# Side-chain choices in a nanobody against a carboxymuconolactone decarboxylase-like protein

The target is a bacterial protein containing a carboxymuconolactone decarboxylase-like domain. The site considered here is a mostly helical surface with a short stretch of loop, where aromatic and aliphatic side chains lie among charged ones. The binder is a nanobody of 121 residues, with three recognition loops called CDR1, CDR2 and CDR3.

Target sequence: MTDFPIHTIDTAPGHAKQPLASLHEAFGFIPGAAGVMANSAPLMSSFFSAFGHFRGEGTFTGAERQVVLLSNAVTNNCAWAVAFHTLEALADGVPPAEVAAIRQRELPADPRFAALSALSRALIERRGRLDEADLAGFRAAGFDRDQVLEVVTGVAISTMTNYAANVADLPLEEPLREHAWEPKH

Starting nanobody: EVQLVESGGGLVQPGGSLRLSCAASGFTFRPDMMAWYRQAPGKGRELVAGIFLGRYPVYADSVKGRFTISRDNAKNTLYLQMNSLRPEDTAVYYCAAVEIDPNFPNVNIHWGQGTLVTVSS

Modelled complex:
């Protein structure tokens, strides 16, 4: 198994020192995924830029974004990201029953959450080759065509973080352990 | 428009306690962290305590074990319980909401007006 360092400010390569210092200053610690991504300038820069645009320029509510990201994490079989996005979803007001459904690979009860979760899963599993039923279900929940592409952005973000966490076998930080999730297979 | 309004500062003797409050309003989306910073005379602002993802508290080493950050979601209010106060805790305390700027590596910090805490005999 190849070890990927989980960087601190002191250990980080030059390109990552300022970004990790900014995160540490803002939060009092460095999220482990950021420490891993610091090994790669293009990964770190691309992820944070895309995530900033997804939050700042998108049309989804905070709860809807977390349904997308949690659904991606479950579909990507990423224990770290499932724990992280469970915490985020609860903080953004996604009801605990809806979070539990997504974690169990089931659809949420709310029609908009269900449509977001189903589309996210279909995009990942089918490599973007959606069928008519996927698109019709999404539109029936009140989402438009362009919002399909907004979910694609969420999938891209999740691919960067979830794959980095899986490749590095990223352990759970203490705050995430209460939301531990067992990957399948 | 984001508004953060602090209260609860004052004069207290060493070893005493104060509870700071921050009433928050006007957020479009949840910030990455809500926090208390402080600025002593002639120094820069420093992080005192924060709540990451609405639940996980973090503390500066200098205040661990003495300060407790908490949040009342129903009142949308952030609190800082400060116990065992020392003269070096004297500062203006600011409530802040912290979010990652889309132009990483920058962060956006929304500030309150501050509340003065003076610890002296």
């Amino acid at each position: 198994m190849t070890d990927f360092p989980i960087h601190t400010i002191d250990t980080a390569p030059g390109h990552a020192k300022q970004p990790l210092a900014s995160l540490h200053e803002a939060f009092g610690f460095i999220p482990g995924a950021a420490g891993v991504m610091a090994n790669s300038a293009p990964l770190m820069s691309s992820f944070f830029s895309a995530f900033g645009h997804f939050r700042g320029e998108g049309t989804f509510t905070g709860a809807e974004r977390q349904v997308v990201l949690l659904s991606n994490a479950v579909t990507n079989n990423c224990a770290w990201a499932v724990a992280f996005h469970t915490l985020e979803a609860l903080a953004d007001g996604v009801p605990p029953a809806e979070v539990a459904a997504i974690r169990q690979r089931e659809l949420p009860a709310d029609p908009r959450f269900a449509a977001l979760s189903a589309l996210s899963r279909a995009l990942i599993e089918r490599r973007g080759r959606l069928d008519e039923a996927d698109l019709a279900g999404f539109r029936a929940a009140g989402f438009d065509r362009d919002q399909v592409l907004e979910v694609v952005t969420g999938v891209a973000i999740s691919t960067m973080t979830n794959y980095a966490a899986n490749v590095a076998d990223l352990p759970l930080e203490e705050p995430l352990r209460e939301h531990a999730w067992e990957p399948k297979h | 428009e984001v508004q953060l309004v602090e209260s609860g500062g004052g004069l207290v003797q060493p070893g005493g306690s104060l509870r700071l409050s921050c009433a928050a309003s006007g957020f479009t989306f949840r910030p990455d962290m809500m926090a208390w910073y402080r600025q002593a005379p002639g120094k820069g602002r420093e992080l005192v305590a924060g709540i990451f993802l609405g639940r996980y508290p973090v503390y500066a080493d200098s205040v661990k074990g003495r300060f407790t950050i908490s949040r009342d979601n129903a009142k949308n209010t952030l609190y800082l319980q400060m116990n065992s106060l020392r003269p070096e805790d004297t500062a203006v305390y600011y409530c802040a909401a912290v979010e990652i700027d889309p132009n990483f590596p920058n962060v956006n910090i929304h500030w309150g007006q501050g509340t003065l805490v003076t610890v002296s005999s």

All structures, and all verdicts on whether a mutation helps or harms binding, are computed rather than measured. Residues are numbered sequentially along each chain, without an antibody numbering scheme. Each variant is made from and compared with the incumbent, the best design up to that point. The first incumbent is the starting nanobody, which cannot be placed on the target with confidence.

## 1. I100Q

With I100Q, the predicted affinity of the binder for the target rises sharply. The new glutamine, in CDR3, rests against target F27 and donates a hydrogen bond to or accepts one from target R55. Its methylene groups and polar amide plausibly suit a spot where an aromatic ring lies near an arginine. Because the starting complex is uncertain, there are no isoleucine contacts to compare. This variant becomes the incumbent.

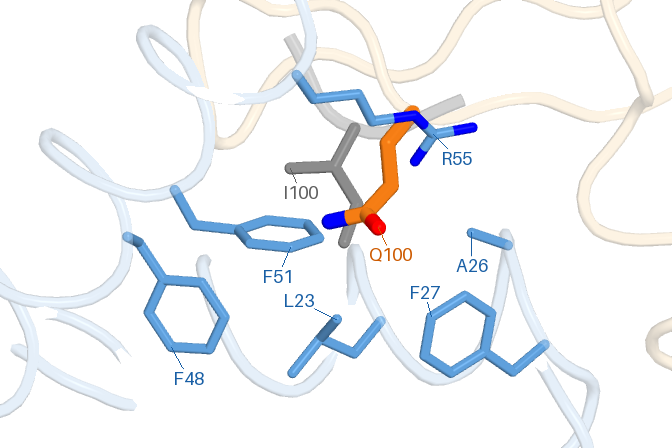
I100Q beside target L23, A26, F27 and R55, with the old side chain gray, the new one orange and target residues blue. Here and below, any dashes link polar atoms that lie close in one sampled model; a bond that most other predictions lack is treated as absent in the text.

## 2. Y56R

The expected consequence of Y56R for complex formation is a large loss. In the incumbent, Y56 of CDR2 lies against target E174 and P175 and hydrogen-bonds to the glutamate. Arginine could in principle pair with that acid, yet the variant has no reliable placement. The ring's fit probably matters more than an opposite charge, and Y56 is kept.

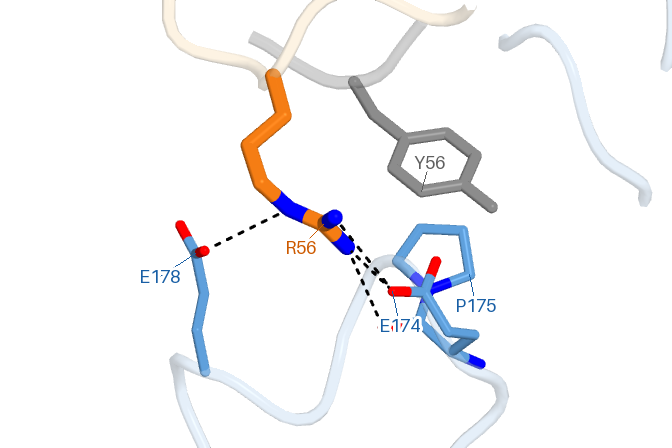
Y56R with target E174, P175 and E178.

## 3. F52Y+L53N

In modelled binding, F52Y+L53N falls far short of the incumbent and is set aside. Both CDR2 positions make nonpolar contacts: F52 with target F27, F29 and F84, and L53 with target L87, E88 and A91. After mutation, no convincing complex forms. Burying polar groups on this surface is a likely cost, though this variant cannot apportion it between the mutations.

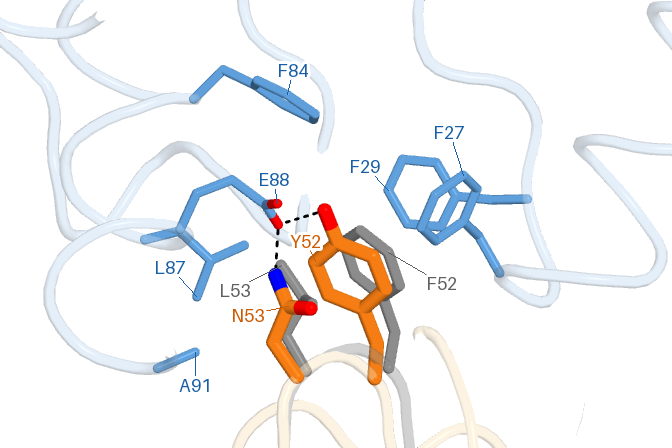
F52Y+L53N with target F27, F29, F84, L87, E88 and A91.

## 4. R55K+F104M

With R55K+F104M, predicted affinity falls. In CDR2, binder R55 only grazes target L87 and L90, whereas lysine forms a salt bridge with target E178. In CDR3, F104 contacts target P19, L23 and F48; methionine keeps F48 and reaches F51 but gives up the others.

Binder D32 and M33 also lose target F27, and binder F52 loses target F84. The new salt bridge apparently does not repay the lost packing, and neither mutation is kept.

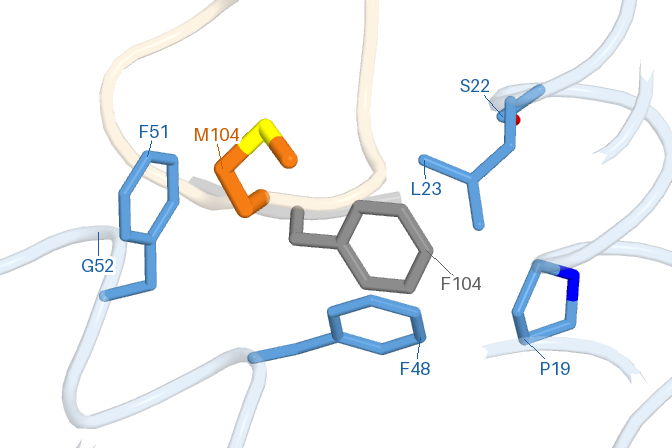
F104M with target P19, L23, F48 and F51.

## 5. V98K

V98K brings a large computed loss in complex formation. The CDR3 valine sits against target A26, and with lysine the binder's position becomes uncertain. Target E25 is nearby as a possible charge partner, but a close contact with alanine seems better served by a short, nonpolar side chain. V98 stays.

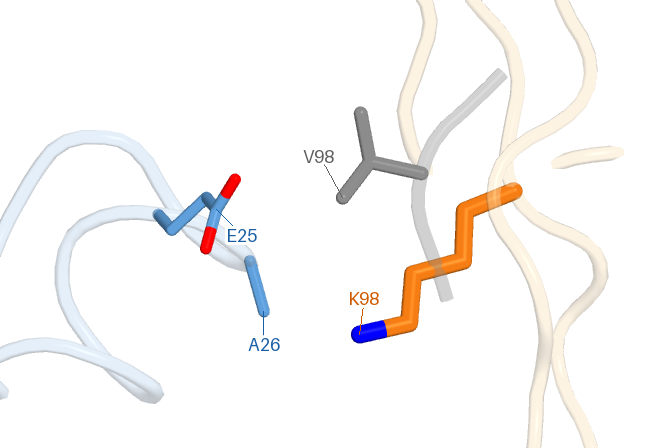
V98K, laid onto the incumbent's pose, with target E25 and A26.

## 6. F52Y

The F52Y variant is predicted to bind less well than the incumbent. Tyrosine still meets target F27 and F29 but exchanges target F84 for L87. The only added group is a hydroxyl, which may shift the ring within the aromatic cluster. The loss is smaller than in variant 3, suggesting that L53N does harm of its own there. F52 is retained.

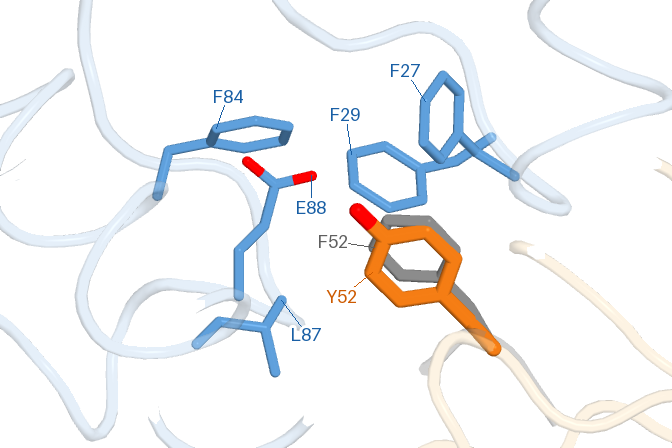
F52Y with target F27, F29, F84, L87 and E88.

## 7. R30Y+F52L

With R30Y+F52L, expected affinity drops steeply. R30, in CDR1, lies along target A91 and D92 and forms a salt bridge with the aspartate, which tyrosine cannot do. Leucine at 52 stays hydrophobic but offers no ring to target F27, F29 and F84. Either change could explain why the variant finds no dependable orientation, and both are discarded.

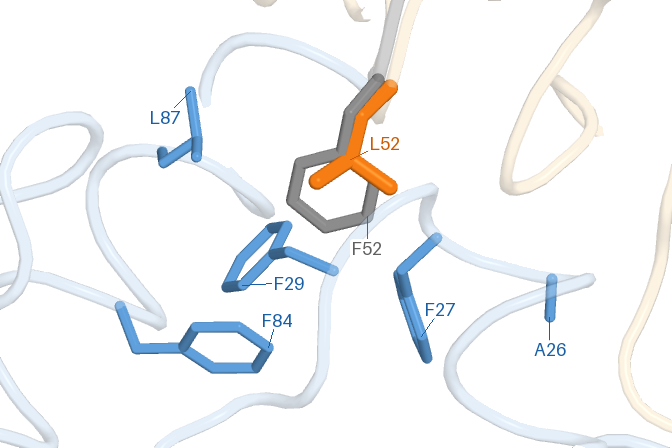
F52L with target F27, F29, F84 and L87.

## 8. F52Y+R55G

For F52Y+R55G, the predicted effect on complex formation is a large loss. The incumbent's F52 sits among the target's phenylalanines, while binder R55 just brushes target L87 and L90. Such light contacts do not explain why this pair, unlike F52Y alone, leaves the complex ill defined. Glycine may make CDR2 too flexible. The incumbent stands.

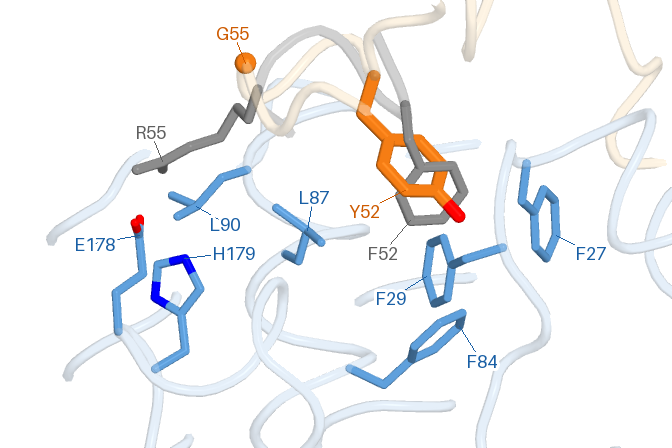
F52Y+R55G, laid onto the incumbent's pose, with target F27, F29, F84, L87 and L90.

## 9. Q100L+P105L

Q100L+P105L outperforms the incumbent in modelled binding. Like the glutamine, L100 touches target F27, but it also covers target S22 and A26 and now hydrogen-bonds to target R55 through the backbone. Further along CDR3, P105 rests on target Q18 and P19; leucine gives up that packing, keeps a backbone hydrogen bond to target S22 and adds one to Q18.

Binder F104 trades target P19 for target F51 and R55, while binder R30 and I109 lose target A91 and E25, respectively. Broader nonpolar contact at 100 is a plausible source of the gain, but neither mutation is tested alone. Both pass into the new incumbent.

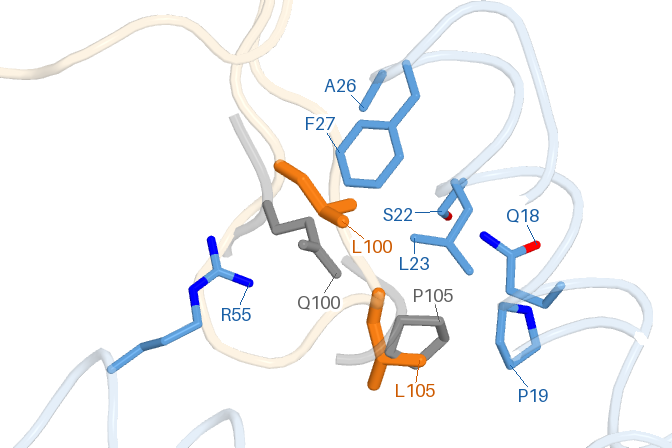
Q100L+P105L with target Q18, P19, S22, A26, F27 and R55.

## 10. R30H+M33Y

With R30H+M33Y, computed affinity falls a long way. In CDR1, R30 pairs with target D92, and M33 lies over target A26 and F27. Histidine is shorter than arginine and mostly uncharged, while tyrosine is bulkier and stiffer than methionine, so both contacts may suffer. No trustworthy arrangement emerges, and the pair is dropped.

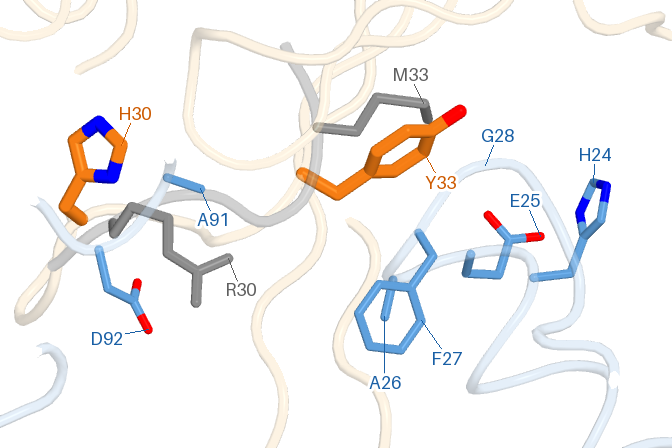
R30H+M33Y with target A26, F27, G28, A91 and D92.

## 11. R30I

The consequence of R30I is a large predicted loss of binding. The salt bridge to target D92 disappears, and isoleucine finds no lasting partner. Binder R55, Y56 and V107 also lose target L87, E174 and A26, respectively, although binder I109 regains target E25. This single mutation suggests that the long, positive side chain helps hold the wider interface in register. R30 stays.

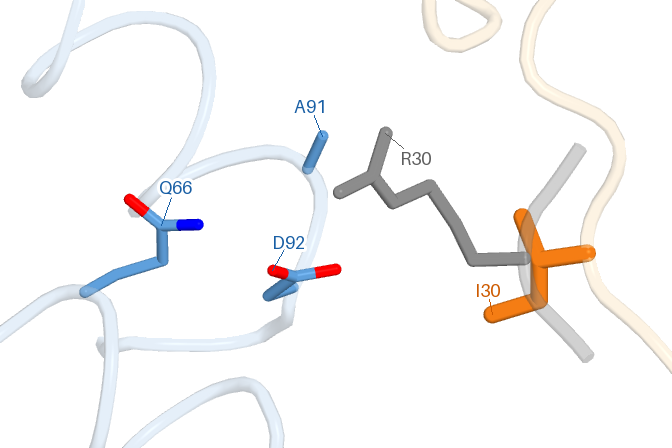
R30I with target Q66, A91 and D92.

## 12. F52Y+V58N

The F52Y+V58N variant is expected to bind far more weakly than the incumbent. Y52 keeps target F27 and F29 and hydrogen-bonds to target E88, but leaves target F84 and L87. In CDR2, V58 lies against target G28, a contact that asparagine does not sustain.

Among other shifts, binder L100 loses target F27, and binder D32 comes close to the like charge of target E88. The added hydrogen bond seems too little compensation, and neither mutation is adopted.

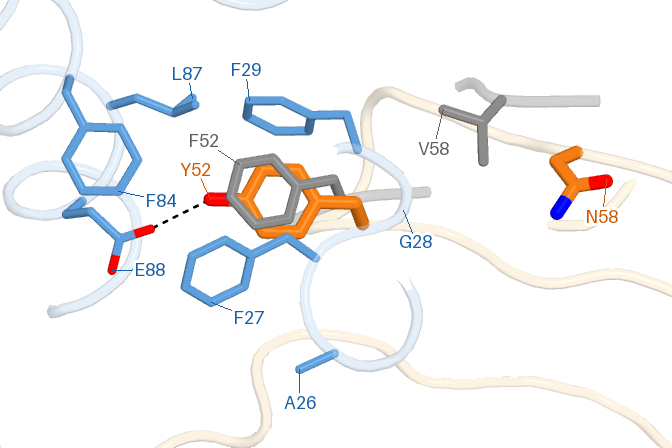
F52Y+V58N with target F27, G28, F29, F84, L87 and E88.

## 13. D32Y+F52Y

With D32Y+F52Y, predicted affinity declines greatly. In CDR1, D32 touches target F27, and tyrosine adds target A26. Y52 moves to target A26, F27 and G28, away from F29, F84 and L87. Binder L53, R55 and Y56 lose target E88, L87 and E174, respectively. CDR2 thus appears to be dislodged, despite new backbone hydrogen bonds from binder D101 and P102 to target R55. The incumbent is unchanged.

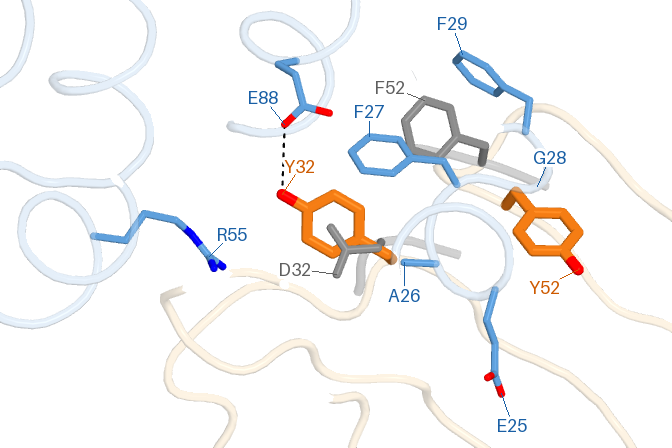
D32Y+F52Y with target A26, F27, G28, F29 and R55.

## 14. M33L+F52Y

M33L+F52Y results in a computed loss in complex formation. Leucine reproduces methionine's contacts with target A26 and F27, and binder R30 regains target A91. Y52 hydrogen-bonds to target E88 but again loses target F84. The outcome resembles that of F52Y alone in an earlier incumbent, so M33L may cost little, but neither mutation is carried forward.

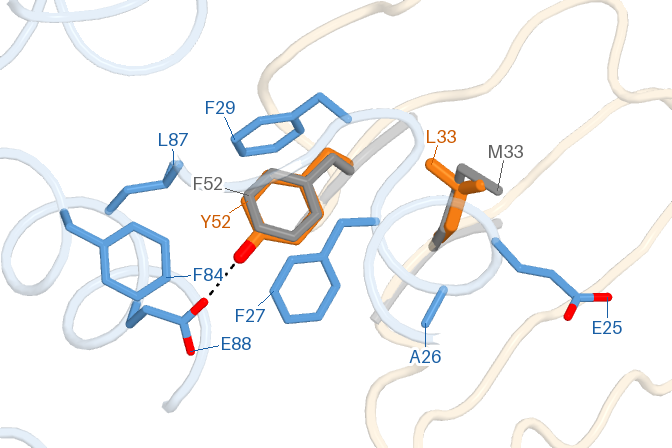
M33L+F52Y with target A26, F27, F29, F84 and E88.

## 15. F52T+L53W

F52T+L53W underperforms the incumbent in predicted binding by a wide margin. Threonine removes the ring that meets target F27, F29, F84 and L87, while tryptophan adds bulk where leucine fits against target L87, E88 and A91. The binder can no longer be placed reliably. A larger ring next door apparently cannot stand in for F52, and both original residues remain.

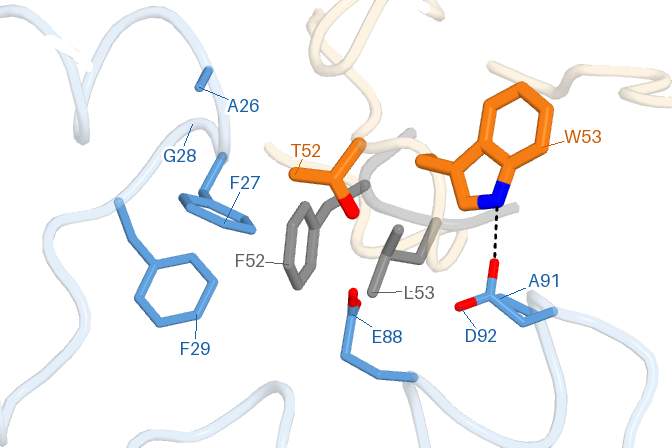
F52T+L53W with target F27, F29, E88 and A91.

## 16. E99T+L105P

With E99T+L105P, modelled affinity rises. E99, in CDR3, has no persistent target contact, and threonine only skims target R55. The restored P105 rests on target Q18 in place of leucine's backbone hydrogen bond there, and keeps the bond to target S22.

Elsewhere, binder D32 gains a salt bridge with target R55, binder R30 regains target A91, and binder F104 returns from target F51 to P19. Binder L100 loses target S22 and its hydrogen bond to target R55. Removing the glutamate may free that arginine to pair with D32, and proline may stiffen the loop, but their contributions cannot be separated. This variant becomes the incumbent.

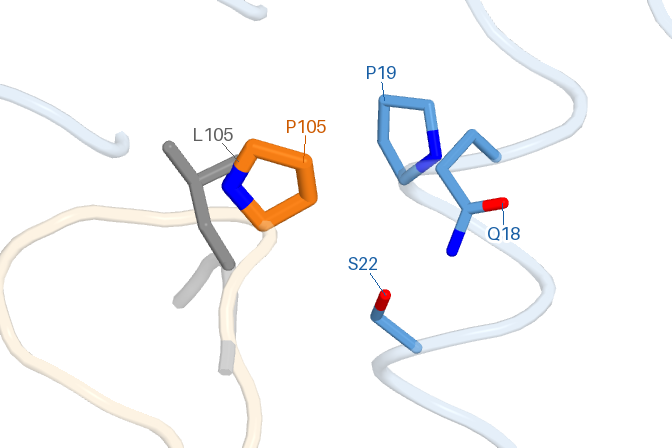
L105P with target Q18, P19 and S22.

## 17. D32Y

The expected effect of D32Y on complex formation is a large loss. Binder D32 now both touches target F27 and pairs with target R55. Tyrosine removes the charge and adds bulk, and the complex becomes uncertain. A small acidic side chain probably suits this space better, so D32 is kept.

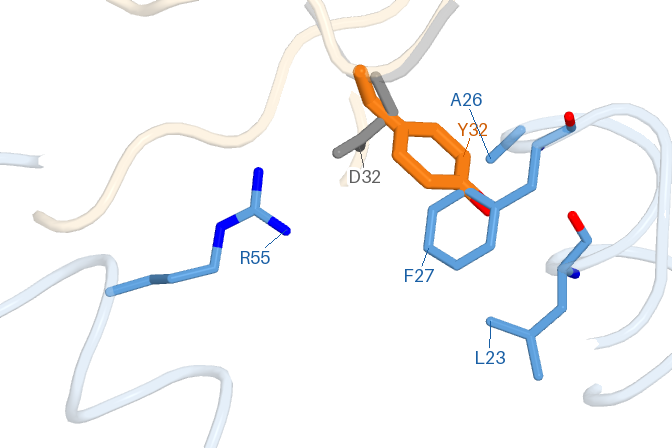
D32Y, laid onto the incumbent's pose, with target L23, A26, F27 and R55.

## The resulting design and what the target asks of a binder

The best design overall is variant 16, which differs from the start by E99T+I100L. Its predicted binding is far better than that of the starting nanobody, and its interface is modelled with moderate confidence.

Final sequence: EVQLVESGGGLVQPGGSLRLSCAASGFTFRPDMMAWYRQAPGKGRELVAGIFLGRYPVYADSVKGRFTISRDNAKNTLYLQMNSLRPEDTAVYYCAAVTLDPNFPNVNIHWGQGTLVTVSS

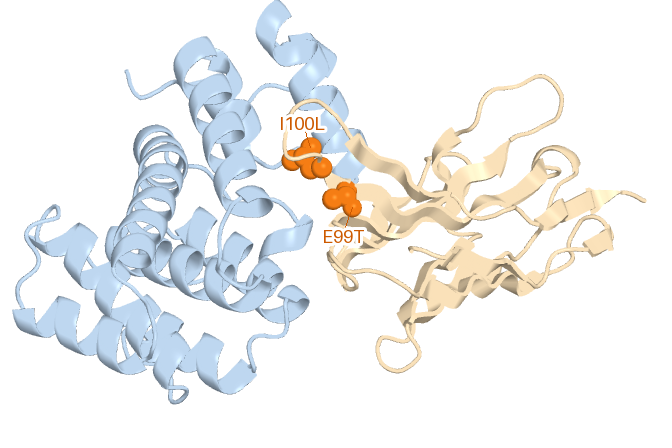
The whole final complex, with the target pale blue, the binder pale orange and the side chains changed by E99T+I100L as orange spheres.

The predictions favor a nonpolar center built around target F27. Binder position 52 does best with phenylalanine, set against target F27, F29, F84 and L87, with binder M33, L53 and V58 supplying nearby contacts and Y56 reaching target P175. In CDR3, the favored combination has compact V98 on target A26, uncharged T99, L100 across target L23, A26 and F27, F104 against target P19, L23 and F48, and P105 on target Q18. Several of these preferences rest only on paired mutations.

Around that center, the predictions favor two salt bridges: binder R30 with target D92, and binder D32 with target R55. They argue against replacing either charge with a hydrophobic or aromatic side chain, adding even a hydroxyl to binder F52, or putting long, positive side chains at binder positions 56 and 98 merely because a target acid lies nearby.